A phenylalanine on a loop of the target, a lipoate–protein ligase from Thermoprotei, lay beneath side chains from two helices of a 65-residue minibinder. The binding effects described here come from computed structures, and neither structures nor effects were measured.

Target sequence: MHVLYSEKKMRKGLMRVKVETDEQRVIQSITITGDFFLLPEDALWKLEERLKGAKLERNEIIKKIEQVFEETGAIVVGSTPQEIAEVILEAREP

Starting binder: FEFVRRLEARAGQMSPQLRRFFEEVVERNRREAARGRGLSEDELRDVLREVFEAEGVDFEAFLAQ

Backbone model:
Amino acid sequence: MHVLYSEKKMRKGLMRVKVETDEQRVIQSITITGDFFLLPEDALWKLEERLKGAKLERNEIIKKIEQVFEETGAIVVGSTPQEIAEVILEAREP
Amino acid sequence: FEFVRRLEARAGQMSPQLRRFFEEVVERNRREAARGRGLSEDELRDVLREVFEAEGVDFEAFLAQ
């Protein structure tokens, strides 16, 4: 089990990511926190759940995030789904 | 903030989704303000403007009614 962290200051707040992966880089859990606005609020939970079981690679992460945004009508103030994906993909062991 | 009270008085003119997003932003900011981490008036106005525009509503025009 690998625990990875990322932090990025966005235009409208700070985003922090904690990702736990197995040896194949499959996400076992992910926690996204910070003072950014993601609306509706339950979209964050749905995103965290959707990313469980995804491989930590660009195309799969972006696809999952876009699916959640399309399904929920979500918006993120001062950022984009692609920027969220980049914060996740930048996660590294401390 | 007075502009927030004005918007709250007009919640009935918002679409259901815009009203939900508006109320979520305001409620979260009230919780953060209670902890000393609230947004300034200008910051909250900027956040709400982006939310309204994402939902297809001209924020300044809505506020000016």

That residue, Phe37, formed a nonpolar patch with the target's Leu39, Pro40, Ile75 and Val77. Acidic Glu41 and Asp42 bordered it, as did basic Arg11 and Lys12. Each candidate was made from the incumbent, the best design so far, and compared with it.

## Candidate 1: E24Q + V47F

Binder Glu24 rested on target Pro40 and hydrogen-bonded to the backbone of Glu41, while binder Val47 touched Phe37 and Val77. Together the edits were predicted to impair binding. No reliable pose emerged. A phenyl ring may have crowded valine's space, but the pair could not establish blame.

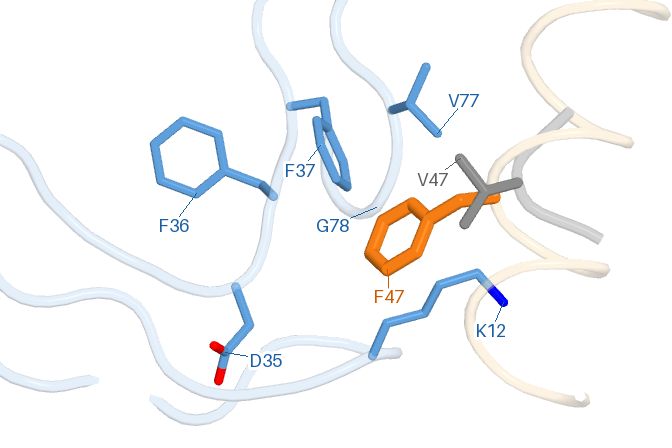
V47F near target Phe37 and Val77, with the old side chain gray, the new one orange and target residues blue. The close-ups each come from a single predicted structure, whose polar contacts are dashed; a bond that most other predictions lack is treated as absent in the text.

## Candidate 2: R20H

Binder Arg20 lay against target Pro40 and formed a salt bridge with target Asp42. Histidine brought a predicted loss. The complex could not be modelled with confidence; a shorter, mostly neutral side chain probably could not sustain the charge pair.

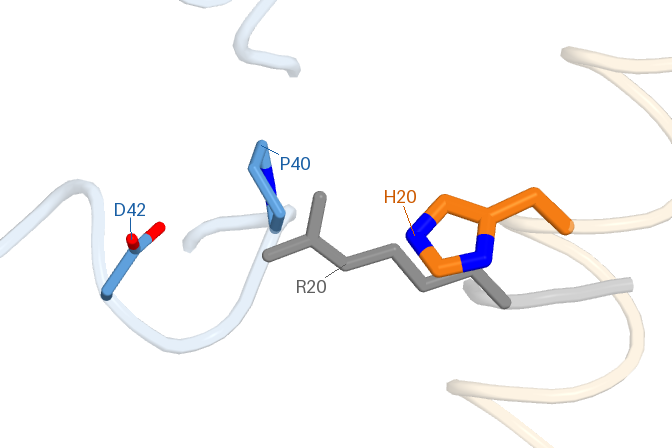
R20H beside target Pro40 and Asp42.

## Candidate 3: E24P + D46E

Binder Glu24 bonded to the target's Glu41 backbone, and binder Asp46 paired with Lys12. The modelled interface deteriorated, leaving no dependable pose. Proline disrupts helical hydrogen bonding and was the likelier culprit, though neither edit was isolated.

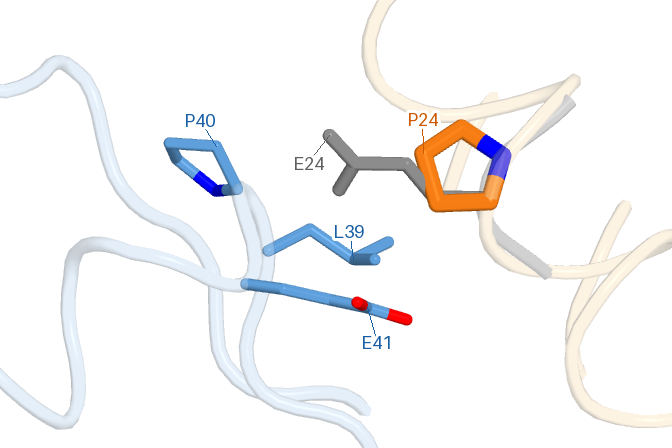
E24P, overlaid on the earlier pose, near target Leu39, Pro40 and Glu41.

## Candidate 4: V47L

Val47, in the binder's third helix, nestled against target Phe37 and Val77. Leucine was predicted to diminish binding. Its placement remained uncertain, but the result, like that with phenylalanine, suggested little room beyond a valine.

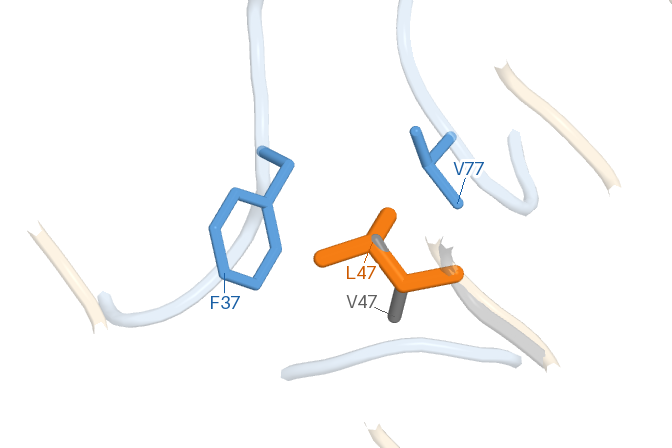
V47L, overlaid on the earlier pose, near target Phe37 and Val77.

## Candidate 5: E24Q

Binder Glu24 made its backbone hydrogen bond while sitting close to the like charge of target Glu41. With glutamine, the modelled interface improved, and this candidate became the incumbent. Gln24 kept the bond and the Pro40 contact and also packed against Glu41. The neutral amide probably relieved repulsion at no cost in reach. This also pointed to V47F as the liability in candidate 1.

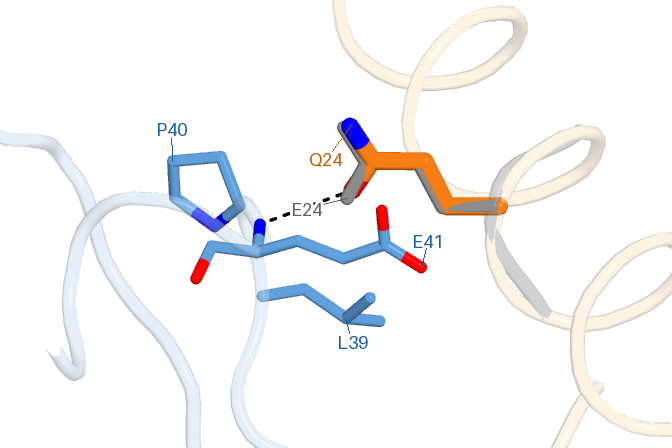
E24Q beside target Leu39, Pro40 and Glu41.

## Candidate 6: F21Y

Phe21, in the binder's second helix, covered target Leu39, Pro40 and Ile75. Tyrosine gave a predicted loss. It kept those contacts and added hydrogen bonds to the backbone of Thr72 and Gly73, but binder Val51 lost its contact with Ile75, which binder Glu55 now touched. Poorer nonpolar packing may have outweighed the new bonds.

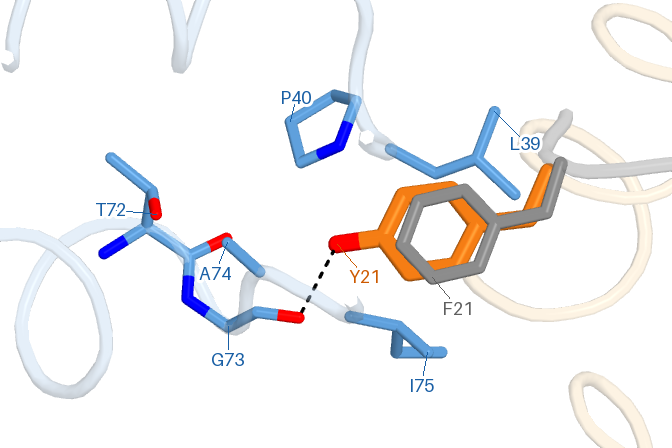
F21Y among target Leu39, Pro40, Thr72, Gly73 and Ile75.

## Candidate 7: F21Y + D42E

The same edit to the ring over target Leu39, Pro40 and Ile75 was paired with one at the binder's own Asp42, which had no lasting target contact. The modelled interface deteriorated. Binder Glu42 remained uninvolved, and Tyr21 again bonded to Thr72 and Gly73 while Val51 lost Ile75, suggesting the same trade.

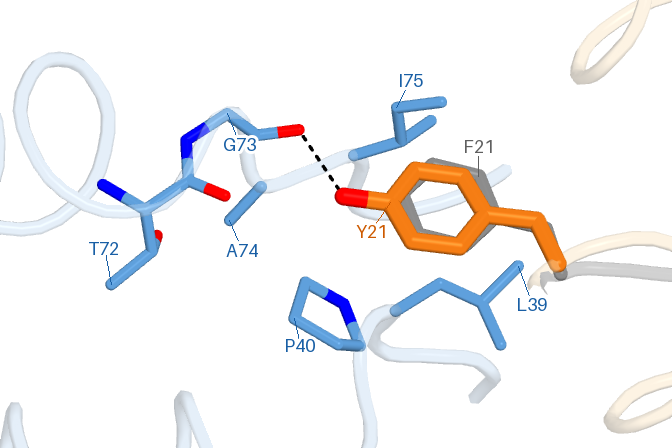
F21Y with target Leu39, Pro40, Thr72, Gly73 and Ile75.

## Candidate 8: Q24L

Binder Gln24 touched target Pro40 and Glu41 and bonded to the latter's backbone. Leucine caused a large predicted loss. No credible pose was found. Leucine's side chain cannot hydrogen-bond, and it may have covered a backbone group that needed a polar partner.

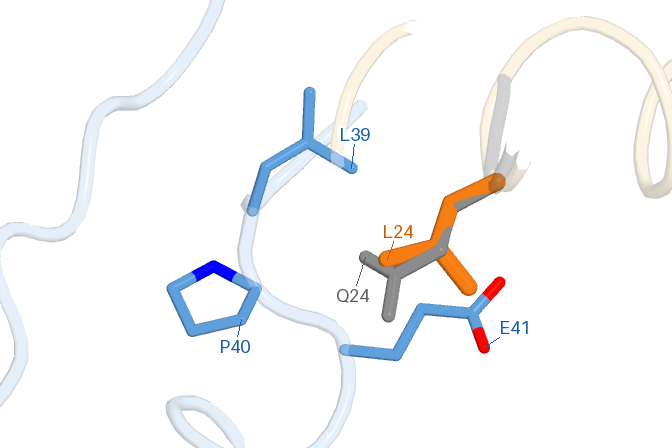
Q24L, overlaid on the earlier pose, near target Leu39, Pro40 and Glu41.

## Candidate 9: Q17R + F21Y

Binder Gln17 only grazed target Gly73, while Phe21 sat on Leu39, Pro40 and Ile75. Predicted binding was essentially unchanged, and the incumbent stayed. Arg17 also grazed Gly73, Tyr21 bonded to that residue's backbone, and Val51 again lost Ile75. Arginine seemed to offset the cost of tyrosine, though the contacts did not show how.

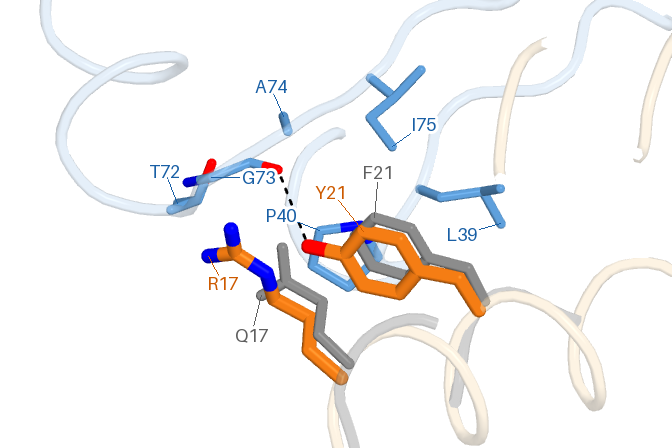
Q17R + F21Y near target Leu39, Pro40, Gly73 and Ile75.

## Candidate 10: F1P + Q17R

Phe1, at the binder's tip, had no stable target contact, and Gln17 merely brushed target Gly73. The pair was predicted to boost binding and was carried forward. Pro1 made no steady contact either, whereas Arg17 packed against Gly73 and hydrogen-bonded to its backbone. Arginine's longer reach offered a plausible explanation, but a contribution from proline could not be excluded.

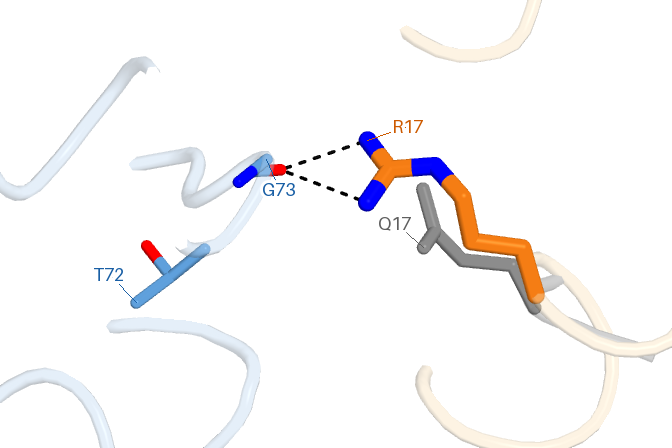
Q17R beside target Thr72 and Gly73.

## Candidate 11: V51T

Binder Val51 sat against target Leu39 and Ile75. Threonine was predicted to impair binding. It made only glancing contact with those residues and Val77. Although similar in shape to valine, it replaces a methyl with a hydroxyl, which probably suited this oily surface poorly.

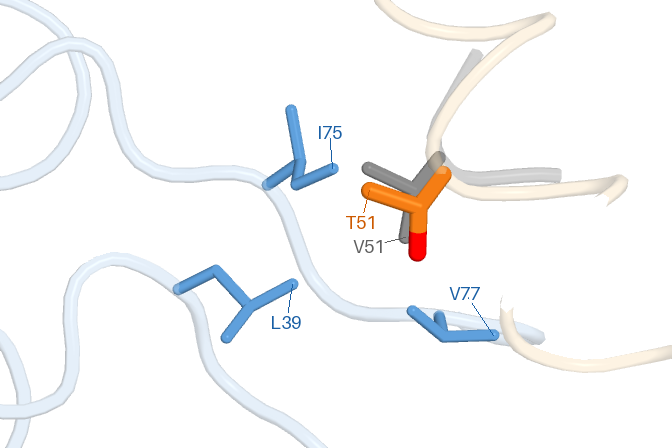
V51T near target Leu39, Ile75 and Val77.

## Candidate 12: E50Q

Binder Glu50 formed a salt bridge with target Arg11, touched Val77 and bonded to the Gly78 backbone. Glutamine left predicted binding about level and was not adopted. Only the Val77 contact survived, and binder Arg28 also lost its bond to the Asp35 backbone. These polar links may have been worth little net, since water competes for such groups.

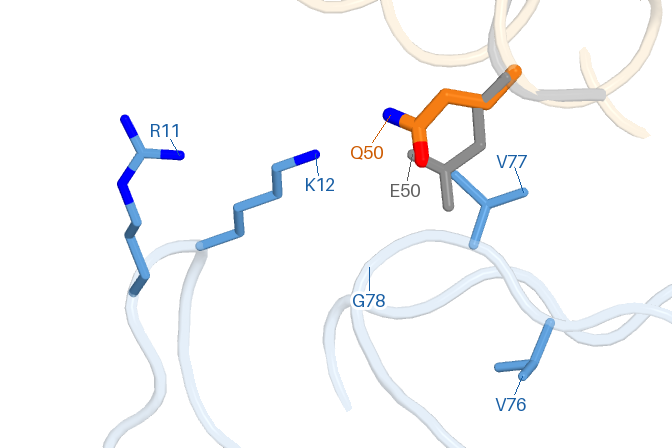
E50Q near target Arg11, Val77 and Gly78.

## Candidate 13: R31E

Binder Arg31, initially paired with target Glu41, only skimmed it in the incumbent. Reversing the charge produced a predicted loss. Glu31 had no persistent target contact. Because charges act at a distance, another acid near Glu41 could have been unfavorable without touching it.

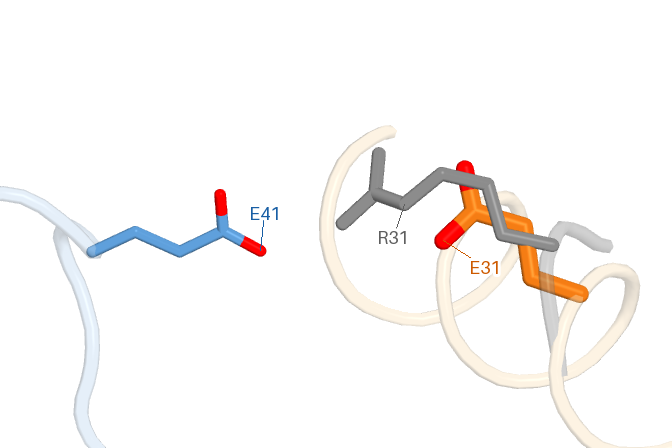
R31E near target Glu41.

## Candidate 14: R28G + R31W

Binder Arg28 lay on target Phe37 and bonded to the backbone of Asp35 and Phe36; Arg31 had only slight contact with Glu41. The modelled interface deteriorated sharply, with no trustworthy pose. Glycine removed Arg28's side chain and tends to loosen helices, but its effect could not be separated from that of tryptophan or of losing both positive charges.

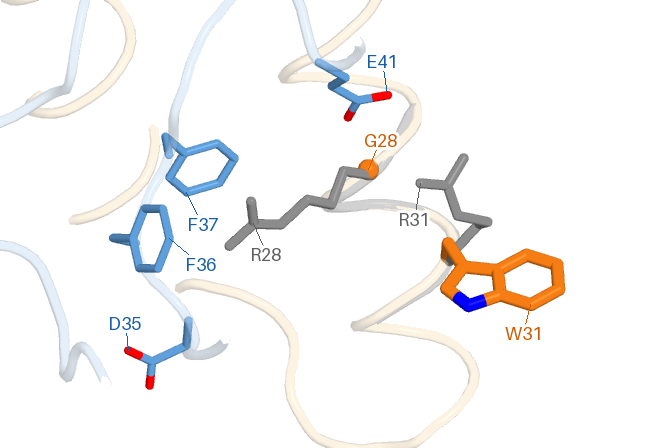
R28G + R31W, overlaid on the earlier pose, near target Asp35, Phe36, Phe37 and Glu41.

## Candidate 15: F21Y + E55L

Binder Phe21 covered target Leu39, Pro40 and Ile75, and binder Glu55 lay at the fringe of Ile75. The combination yielded a predicted gain and became the incumbent. Tyr21 kept the ring contacts and bonded to the Thr72 and Gly73 backbone, and this time Val51 stayed on Ile75. Leu55 had no steady target contact. Tyrosine may have paid off only with that packing preserved, but whether Leu55 or the inherited Pro1 and Arg17 allowed this was unresolved.

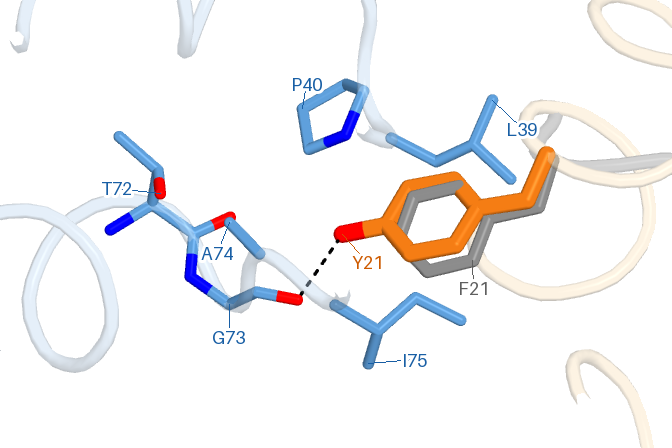
F21Y amid target Leu39, Pro40, Thr72, Gly73 and Ile75.

## Candidate 16: R20F

Binder Arg20 still lay on target Pro40 and paired with target Asp42. Phenylalanine was predicted to diminish binding greatly. The salt bridge vanished, the ring scarcely reached Pro40, and binder Arg28 stopped packing against Asp35. As with histidine, an aromatic ring seemed unable to replace a long, positive side chain.

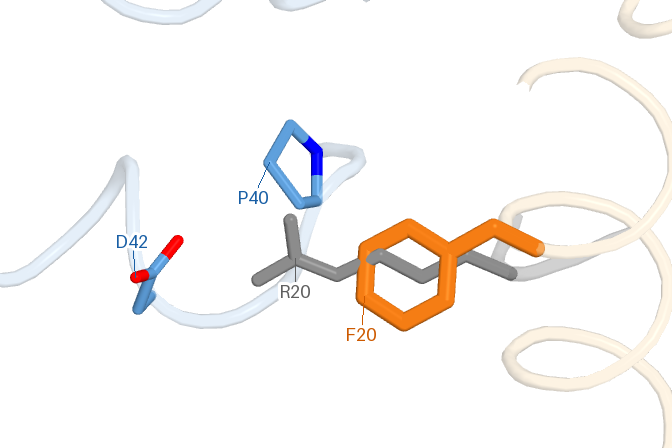
R20F beside target Pro40 and Asp42.

## Candidate 17: Y21W

Binder Tyr21 combined packing on target Leu39, Pro40 and Ile75 with backbone bonds to Thr72 and Gly73. Tryptophan led to a large predicted loss. It kept the packing but not the bonds. Binder Arg17 also lost packing on Gly73, Arg20 lost Pro40, and Glu50 lost its bridge to Arg11, suggesting that the larger ring displaced the binder.

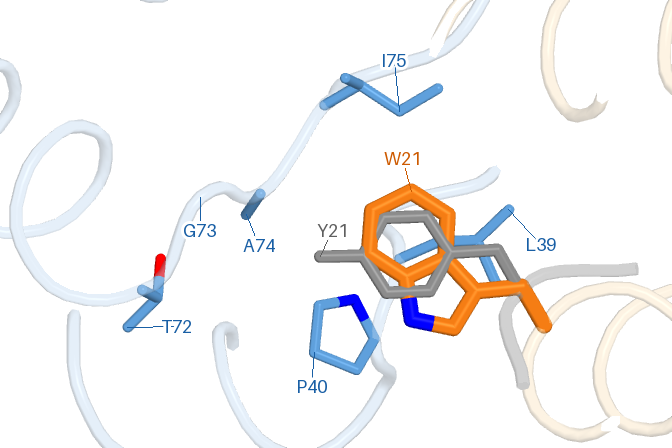
Y21W among target Leu39, Pro40, Thr72, Gly73 and Ile75.

## Candidate 18: Q24N

Binder Gln24 packed against target Glu41 and bonded to its backbone. With asparagine, the modelled interface deteriorated. Asn24 kept both interactions and also touched target Leu39, so the contacts did not explain the loss. Its shorter reach or weaker preference for helices may have mattered.

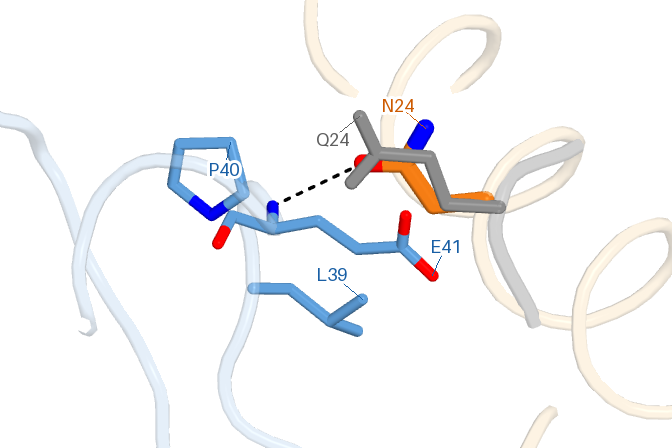
Q24N beside target Leu39, Pro40 and Glu41.

## The resulting design

The best design was candidate 15, carrying F1P + Q17R + F21Y + E24Q + E55L. Its interface was modelled with confidence, and its predicted binding far exceeded that of the start.

Final binder: PEFVRRLEARAGQMSPRLRRYFEQVVERNRREAARGRGLSEDELRDVLREVFEALGVDFEAFLAQ

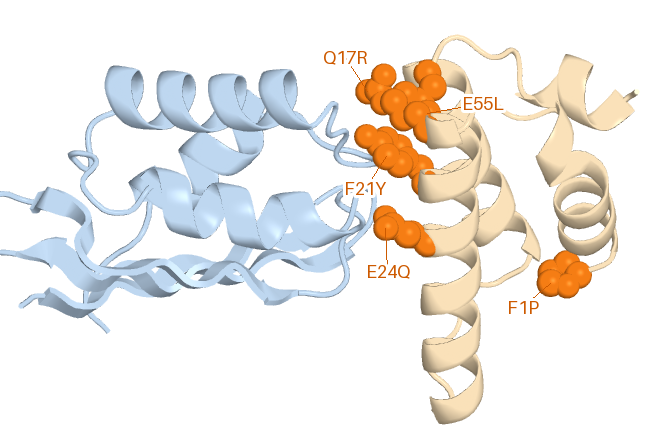
The final complex, with the target pale blue, the binder pale orange and side chains that differ from the start as orange spheres.

The predictions favored a closely fitted nonpolar center. Binder Val47 and Val51 suited the target's Phe37, Leu39, Ile75 and Val77, alongside binder Val25, Leu39 and Ala54, which were never varied. Position 21 suited a single aromatic ring, with tyrosine favored only in the company of Pro1, Arg17 and Leu55.

Around that center, they favored long polar side chains on the binder: Gln24 at the target's Glu41 backbone, Arg20 opposite target Asp42, and probably Arg17 at Gly73 and Arg28 along Asp35 to Phe37. Glu50's charge appeared dispensable. They disfavored extra bulk at 47, tryptophan at 21, a hydroxyl at 51, rings at 20, leucine or asparagine at 24, and negative charge at 24 or 31, near the target's Glu41.